The binder covers a stretch of the target's β-strands and the loops beside them, a surface with a hydrophobic middle, an acidic patch on one side and small polar residues on another. The target is a KTSC domain-containing protein from Hyphomicrobiales, possibly just one domain of it, and the binder is a helical miniprotein of 84 residues.

Target sequence: MSSDSHHGDTHHAYVIEIGDDTVGIVVRDEDNHFRFFASTHAFNALEQQRFRSPRAAQRAARKLIESRRGFSRAA

Starting binder: NPLKAALAGSPGGRRLLRIYRMLKRIARRVFREYIERAAGDLEKVLRAHRLIRRFLEEMEEALRRRDVERMIDVAGDFIREILR

Backbone model:
Amino acid sequence: MSSDSHHGDTHHAYVIEIGDDTVGIVVRDEDNHFRFFASTHAFNALEQQRFRSPRAAQRAARKLIESRRGFSRAA
Amino acid sequence: NPLKAALAGSPGGRRLLRIYRMLKRIARRVFREYIERAAGDLEKVLRAHRLIRRFLEEMEEALRRRDVERMIDVAGDFIREILR
């Protein structure tokens, strides 16, 4: 019937953002697992993983972009 | 980003970057709101995702070409398509 509006069971997709940039979406694929779809090429590597939450996916996306910034600055 | 760094070095480039960022923020907000409303409908979610991917790709190309009118067209097309 009507799902609880404060419960996340009816939300099967979430947008993953870093700052003002859209980097992808996650879609619930299995219980407590989310599949990542990259919105730009830079995040394609995350499509090989499954995430337990949208927050986990965002952390992974942030780490990915930070490692690229560190690589660029070090060079 | 080398292109964005180069553009930031001049007043015309900075104005171009402001327009580019503004249009991306608008698209991001519309996209986020749409996904939140359509979350239980995978077909709608994946369609919207294709639309934002196209928007981001075409917006980057328009920025590379410094084509402000194209940027506006790209954003308008996205808004029309996602709100259909």

At the start, the binder's second helix faces the target's acidic Glu17, Asp20 and Asp21 and reaches across to Ala13, Val15 and Ile25. Its third helix meets the target from Phe37 to Thr40. Each step makes one or more substitutions in the incumbent, the best design so far. All structures and effects on binding here come from a prediction model, so they are plausible estimates and not measurements.

## Step 1: Phe31 and Arg53

What does F31G + R53V, a substitution in each contacting helix, do? Predicted binding is reduced. The binder's Phe31 lies against the target's Val15, Thr22 and Ile25, whereas glycine only grazes Val15. Valine at 53 still meets the target's Ser39, but the binder shifts and loses several contacts with the target's Asp20. Removing the ring is a plausible cause, though the substitutions are not tested separately.

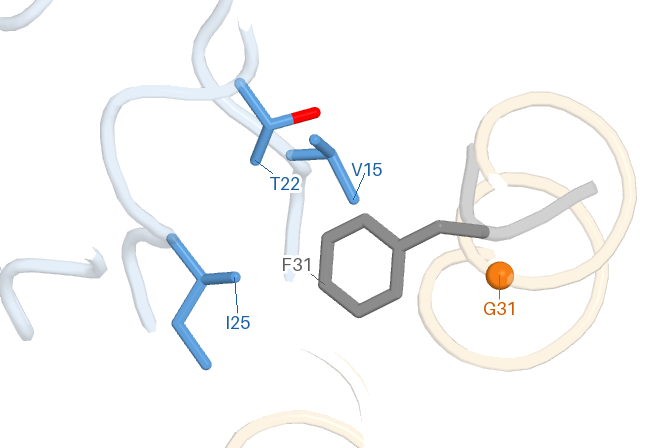
F31G beside target Val15, Thr22 and Ile25, with the old side chain gray, the new one orange and target residues blue. The close-ups each come from a single predicted structure, whose polar contacts are dashed; the text goes by what most predictions agree on, which may be fewer bonds.

## Step 2: Gly40

How does G40Q fare in the loop between those helices? It underperforms in silico. Glycine and glutamine alike only brush the target's Thr10 and His12. The binder's Ala39 gains a backbone hydrogen bond to His12, while its Arg25 no longer rests against the target's Asp20. These changes explain little, but the loop may need glycine's backbone freedom.

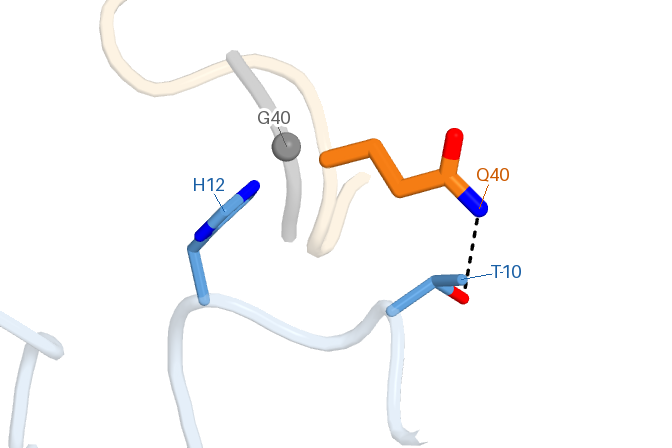
G40Q near target Thr10 and His12.

## Step 3: His49

What follows from H49R in the third helix? Predicted binding falls. The binder's His49 touches the target's Ile25 and Phe37 and hydrogen-bonds to Ser39 and to the backbone of Phe37 and Ala38. Arginine lies along Phe37 and Ala38 and reaches Glu47 for a salt bridge, but gives up those hydrogen bonds. Short-range polar contacts seem to be worth more here than a distant charge pair.

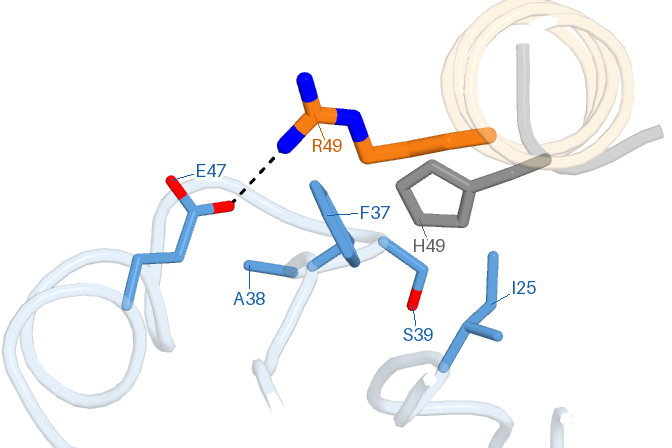
H49R among target Ile25, Phe37, Ala38, Ser39 and Glu47.

## Step 4: Glu36 and Leu42

How does E36G + L42V, on either side of the binder's loop, compare? It underperforms badly in silico. Glycine loses Glu36's faint contact with the target's His11, and valine, like Leu42, only skims the target's Val27. Such small changes do not account for the drop. Both new residues are poorer helix formers, which may contribute.

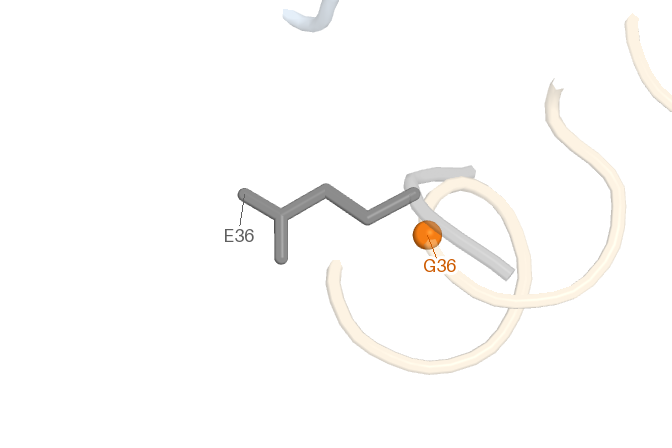
E36G, with no target residue close enough to draw.

## Step 5: Arg32 and Ile35

What happens with R32K + I35V in the second helix? Predicted binding is greatly reduced, and the model cannot place the binder reliably. In the incumbent, Arg32 forms a salt bridge with the target's Glu17, and Ile35 covers the target's Ala13, Tyr14 and Val15. Both substitutions preserve the general chemistry but shorten the side chain, and this step cannot divide the blame.

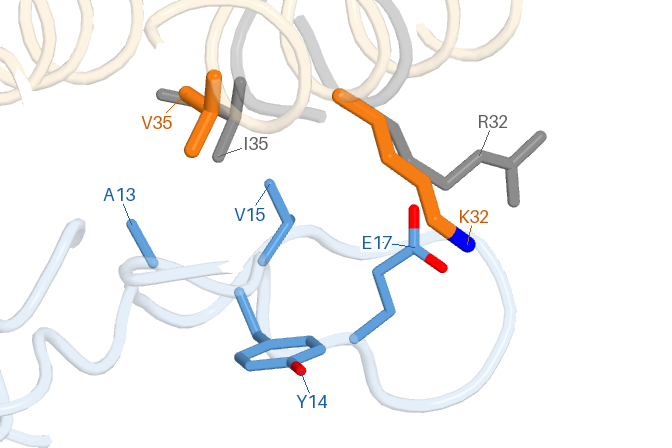
R32K + I35V beside target Ala13, Tyr14, Val15 and Glu17.

## Step 6: Leu56

What is the effect of L56S, farther along the third helix? Predicted binding drops sharply. The binder's Leu56 covers the target's Ser39 and Thr40, while serine hardly reaches Ser39. The binder's Arg53 finds hydrogen bonds to the target's Ala38 and Asn44, but its His49 loses those to Phe37 and Ser39. Leucine's bulk may hold this helix in position for its neighbours' polar contacts.

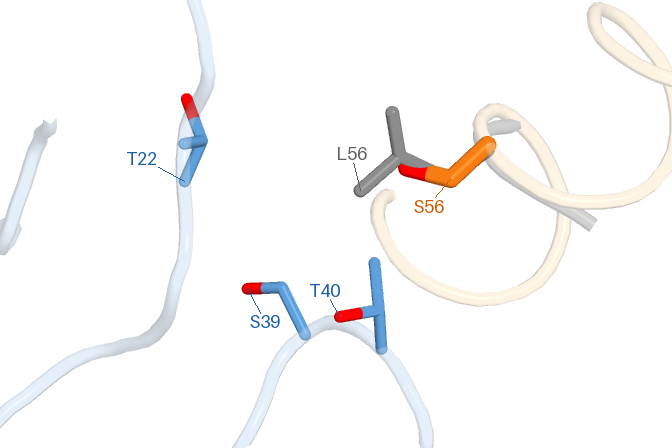
L56S near target Thr22, Ser39 and Thr40.

## Step 7: Arg28

How does R28K, exchanging one positive residue for another, turn out? It falls far below the incumbent in silico, with no dependable binding arrangement. The binder's Arg28 lies against the target's Glu17 and Asp20, forms salt bridges with both and hydrogen-bonds to the Asp20 backbone. Lysine keeps the charge but lacks the broad guanidinium group, which is probably needed to engage both acids together.

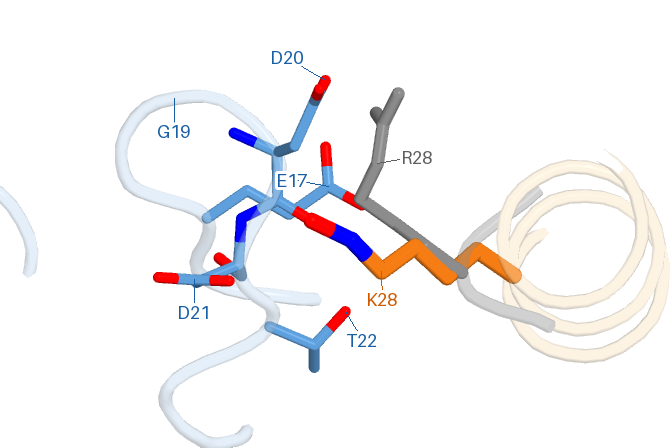
R28K by target Glu17, Asp20 and their neighbours.

## Step 8: Lys24 and Val45

What does K24R + V45L do to the design? Predicted binding is much reduced, and the binder's placement becomes uncertain. In the incumbent, Lys24 pairs with the target's Asp21, and Val45 sits against the target's Ala13. Arginine could in principle keep the salt bridge, and leucine might crowd the strand surface, but either substitution could be responsible.

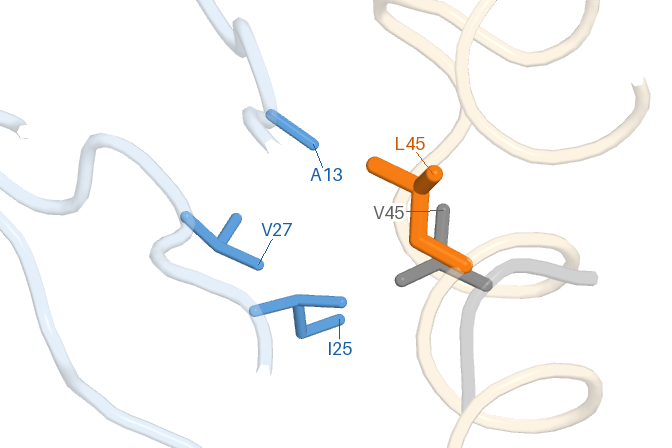
V45L near target Ala13, Ile25 and Val27.

## Step 9: Arg32

How does R32K behave on its own? It underperforms by a wide margin in silico. Lysine keeps the salt bridge to the target's Glu17 and adds contact with Val15, so the contacts offer no clear explanation. Arginine's hydrogen-bonding geometry may matter. This substitution alone is enough for a large predicted loss, leaving the effect of I35V in step 5 unknown.

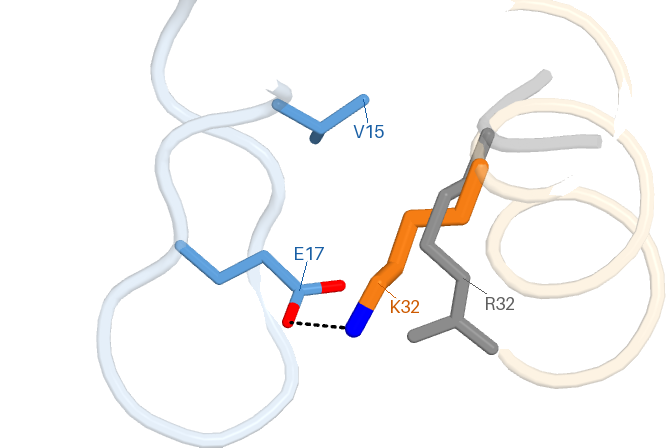
R32K beside target Val15 and Glu17.

## Step 10: Ile35 and Ala39

What comes of I35D + A39H, in the second helix and the following loop? Predicted binding is severely reduced, and no trustworthy complex emerges. Aspartate puts a charge where the binder's Ile35 covers the target's Ala13 to Val15, and burying it would probably be costly. Histidine adds bulk where the binder's Ala39 meets the target's His11. Either or both could do the damage.

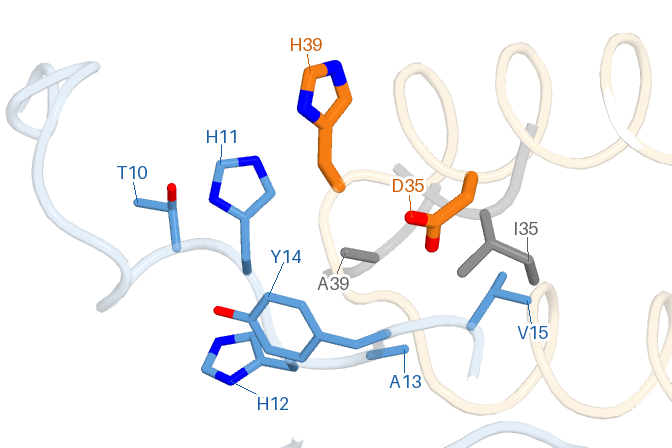
I35D + A39H laid onto the earlier design's pose, along target Thr10 to Val15.

## Step 11: Leu42

What does L42A do near the start of the third helix? It greatly reduces predicted binding. The binder's Leu42 makes only glancing contact with the target's Val27, and alanine makes no lasting contact. That seems too little to explain the loss, so leucine may also support the binder's own fold.

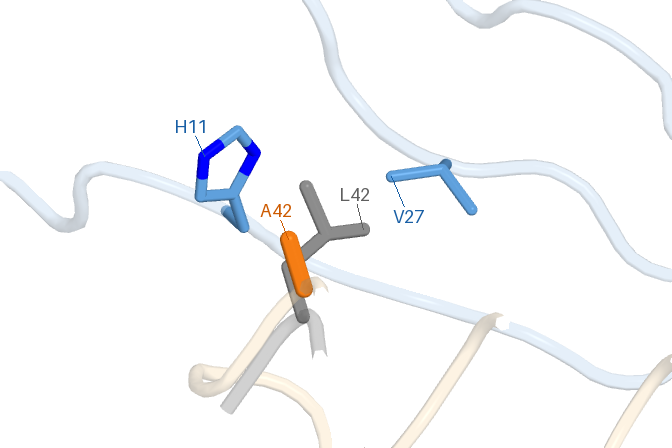
L42A near target His11 and Val27.

## Step 12: Glu36

How does E36L fare late in the second helix? It strongly underperforms in silico. The binder's Glu36 just brushes the target's His11, and leucine has no consistent partner on the target. Leucine suits helices, so poor helix formation is an unlikely reason. Losing a charged surface residue may matter, but the contacts leave the cause open.

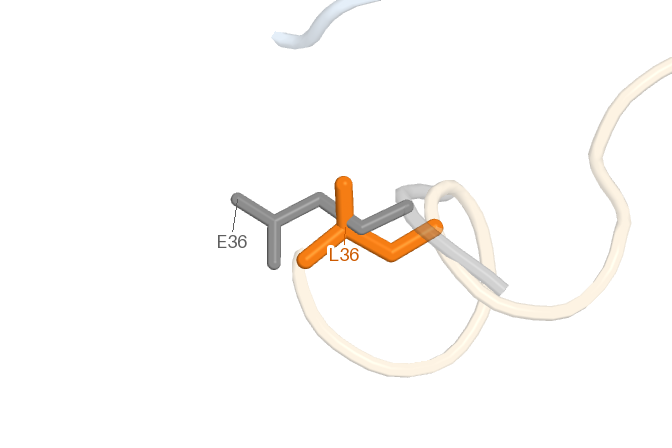
E36L, with no target residue near enough to show.

## Step 13: Arg28 and Arg32

What happens when R28H + R32Y puts rings on successive turns of the second helix? Predicted binding is far lower, and the model settles on no reliable arrangement. The binder's original arginines both pair with the target's Glu17, and Arg28 also pairs with Asp20. Tyrosine and a mostly neutral histidine are unlikely to replace those salt bridges, although their separate effects are unknown.

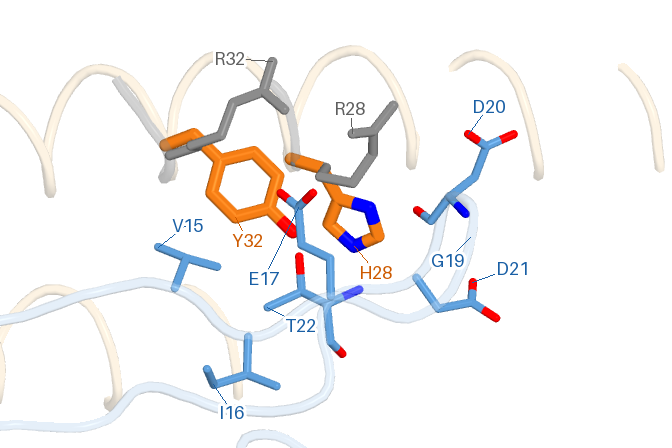
R28H + R32Y laid onto the earlier design's pose, near target Val15, Glu17 and Asp20.

## Step 14: Arg32

How does R32M, with its long, uncharged side chain, compare? It underperforms heavily in silico, and the binder's position is again uncertain. Methionine cannot form Arg32's salt bridge with the target's Glu17. Since lysine also fares poorly, neither a long chain nor a positive charge seems sufficient, which points to the guanidinium group itself.

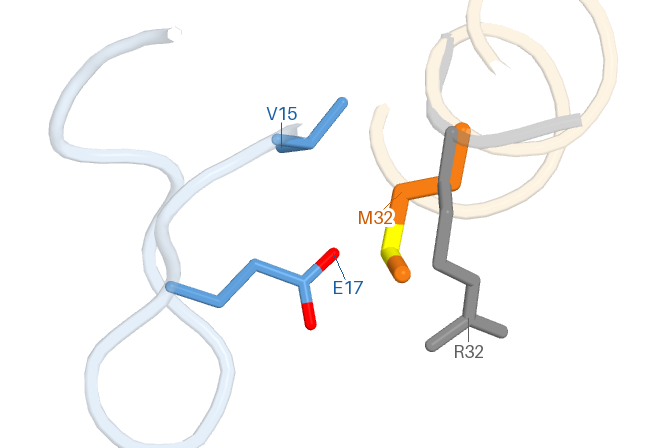
R32M laid onto the earlier design's pose, beside target Val15 and Glu17.

## Step 15: Val45

What does one extra carbon, V45I, do in the third helix? Predicted binding is greatly reduced. Isoleucine meets the target's Ala13 just as valine does, and the only loss is the binder's Arg25 resting against the target's Asp20. The contacts do not explain so large a drop. A tight space at position 45 is one possibility, consistent with the leucine variant in step 8.

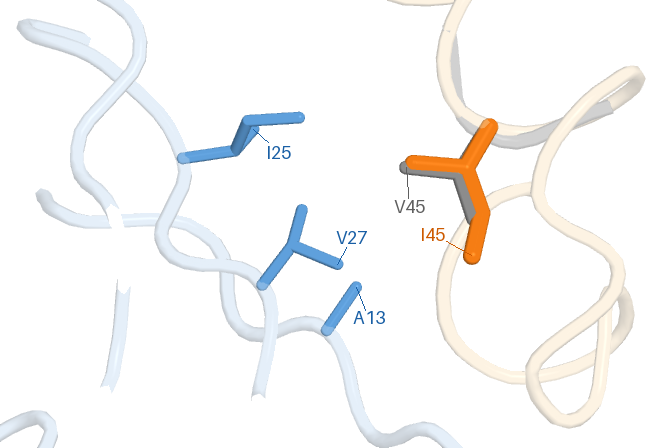
V45I near target Ala13, Ile25 and Val27.

## Step 16: His49

What follows from H49N in the third helix? Predicted binding is improved, and this variant becomes the incumbent. Asparagine keeps histidine's contact with the target's Ile25 and its hydrogen bonds to Ser39 and the Ala38 backbone, though it loses touch with Phe37. The binder's Leu42 now settles against the target's Val27, and its Arg53 against Ala38. A compact amide may let the helix seat better while preserving bonds that arginine abandons.

The contact between the binder's Arg25 and the target's Asp20 loosens here too, so it is a poor explanation for the earlier losses.

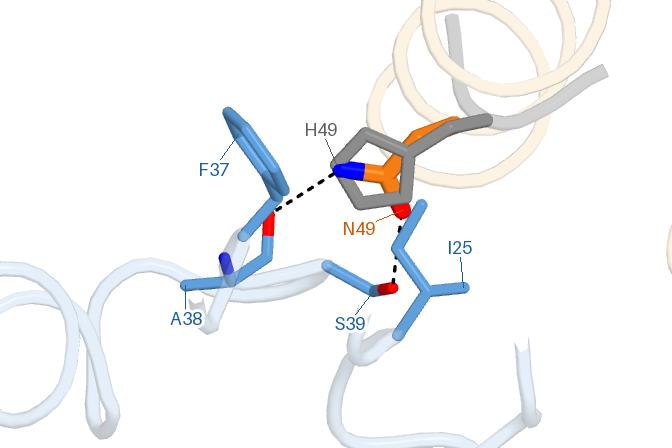
H49N among target Ile25, Phe37, Ala38 and Ser39.

## Step 17: Arg28

How does R28L fare in the design carrying H49N? It underperforms markedly in silico. Leucine touches the target's Thr22 but gives up arginine's salt bridges to Glu17 and Asp20, and the binder's Leu56 slips off the target's Ser39. A hydrophobic contact appears to be a poor trade for engaging the acidic patch.

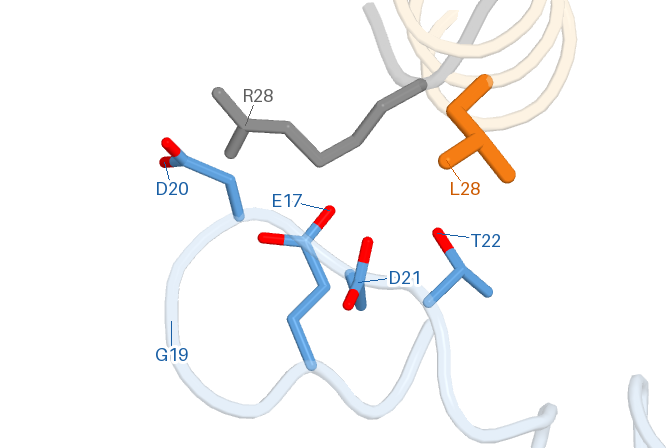
R28L by target Glu17, Asp20 and Thr22.

## Step 18: Ala39 and Ile52

What does A39S + I52M do, in the loop and third helix? It outperforms the incumbent in silico, and both substitutions are carried forward. The binder's Ala39 only skims the target's His11 to Ala13, whereas serine sits against His12 and Ala13. Methionine, like Ile52, just grazes the target's Thr22 and Ser39.

Elsewhere, the binder's Val45 gains contact with the target's Ile25, Asn49 hydrogen-bonds to the target's Phe37 backbone, and Arg53 bonds to the target's Asn44. The loop and helix seem to fit more closely, but neither substitution can be credited alone.

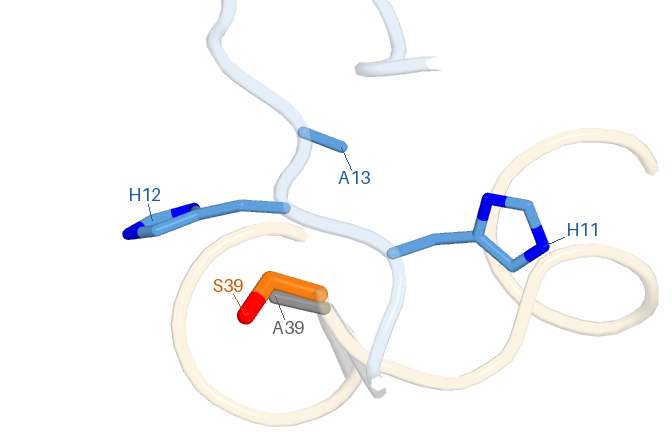
A39S beside target His11, His12 and Ala13.

## Step 19: Asp73

What is the effect of D73E in the fourth helix? Predicted binding is essentially unchanged, and the incumbent stays. Neither acid makes lasting contact with the target, although the binder's Ile35 gains a contact with the target's Tyr14. A like-for-like exchange away from the interface would be expected to matter little.

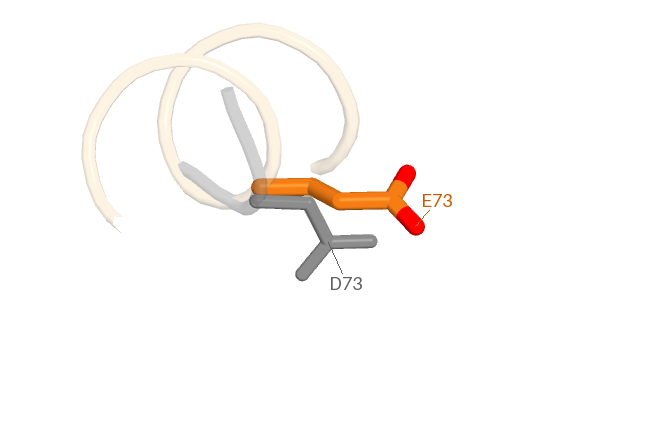
D73E, with no target residue close enough to draw.

## The resulting design

The best design is that of step 18, carrying A39S + H49N + I52M. Its predicted binding is far better than the starting binder's, and its interface is modelled with confidence.

Final binder: NPLKAALAGSPGGRRLLRIYRMLKRIARRVFREYIERASGDLEKVLRANRLMRRFLEEMEEALRRRDVERMIDVAGDFIREILR

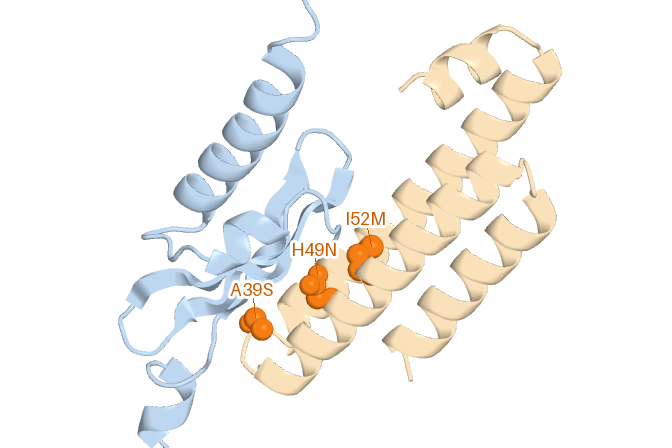
The whole final complex, with the target pale blue, the binder pale orange and side chains that differ from the start as orange spheres.

## What this target wants

At the target's acidic patch, the predictions favor arginine at binder positions 28 and 32, with Arg28 spanning Glu17 and Asp20 and Arg32 also engaging Glu17. Lysine and the uncharged replacements tried are poor stand-ins at both. The binder's Lys24 adds a salt bridge to the target's Asp21.

Across the middle, they favor closely fitted hydrophobic side chains. The binder's Phe31, Ile35 and Val45 cover the target's Ala13, Val15 and Ile25, while its Leu42 meets Val27, Leu46 meets Phe37, and Leu56 covers Ser39 and Thr40. Shrinking position 42 or 56, or enlarging 45, is disfavored. The evidence for Phe31 and Ile35 comes only from paired substitutions, and Leu46 is untested.

Beside the target's Phe37 to Ser39, the predictions favor a compact hydrogen-bonding residue at binder position 49, with asparagine ahead of histidine and arginine behind both. The binder's Arg53 extends that network to the target's Asn44. In the binder's loop they favor Gly40, whose backbone bonds to the target's His11, and Ser39 when accompanied by Met52. They also favor keeping the binder's Glu36, since even a residue with little target contact can be costly to replace.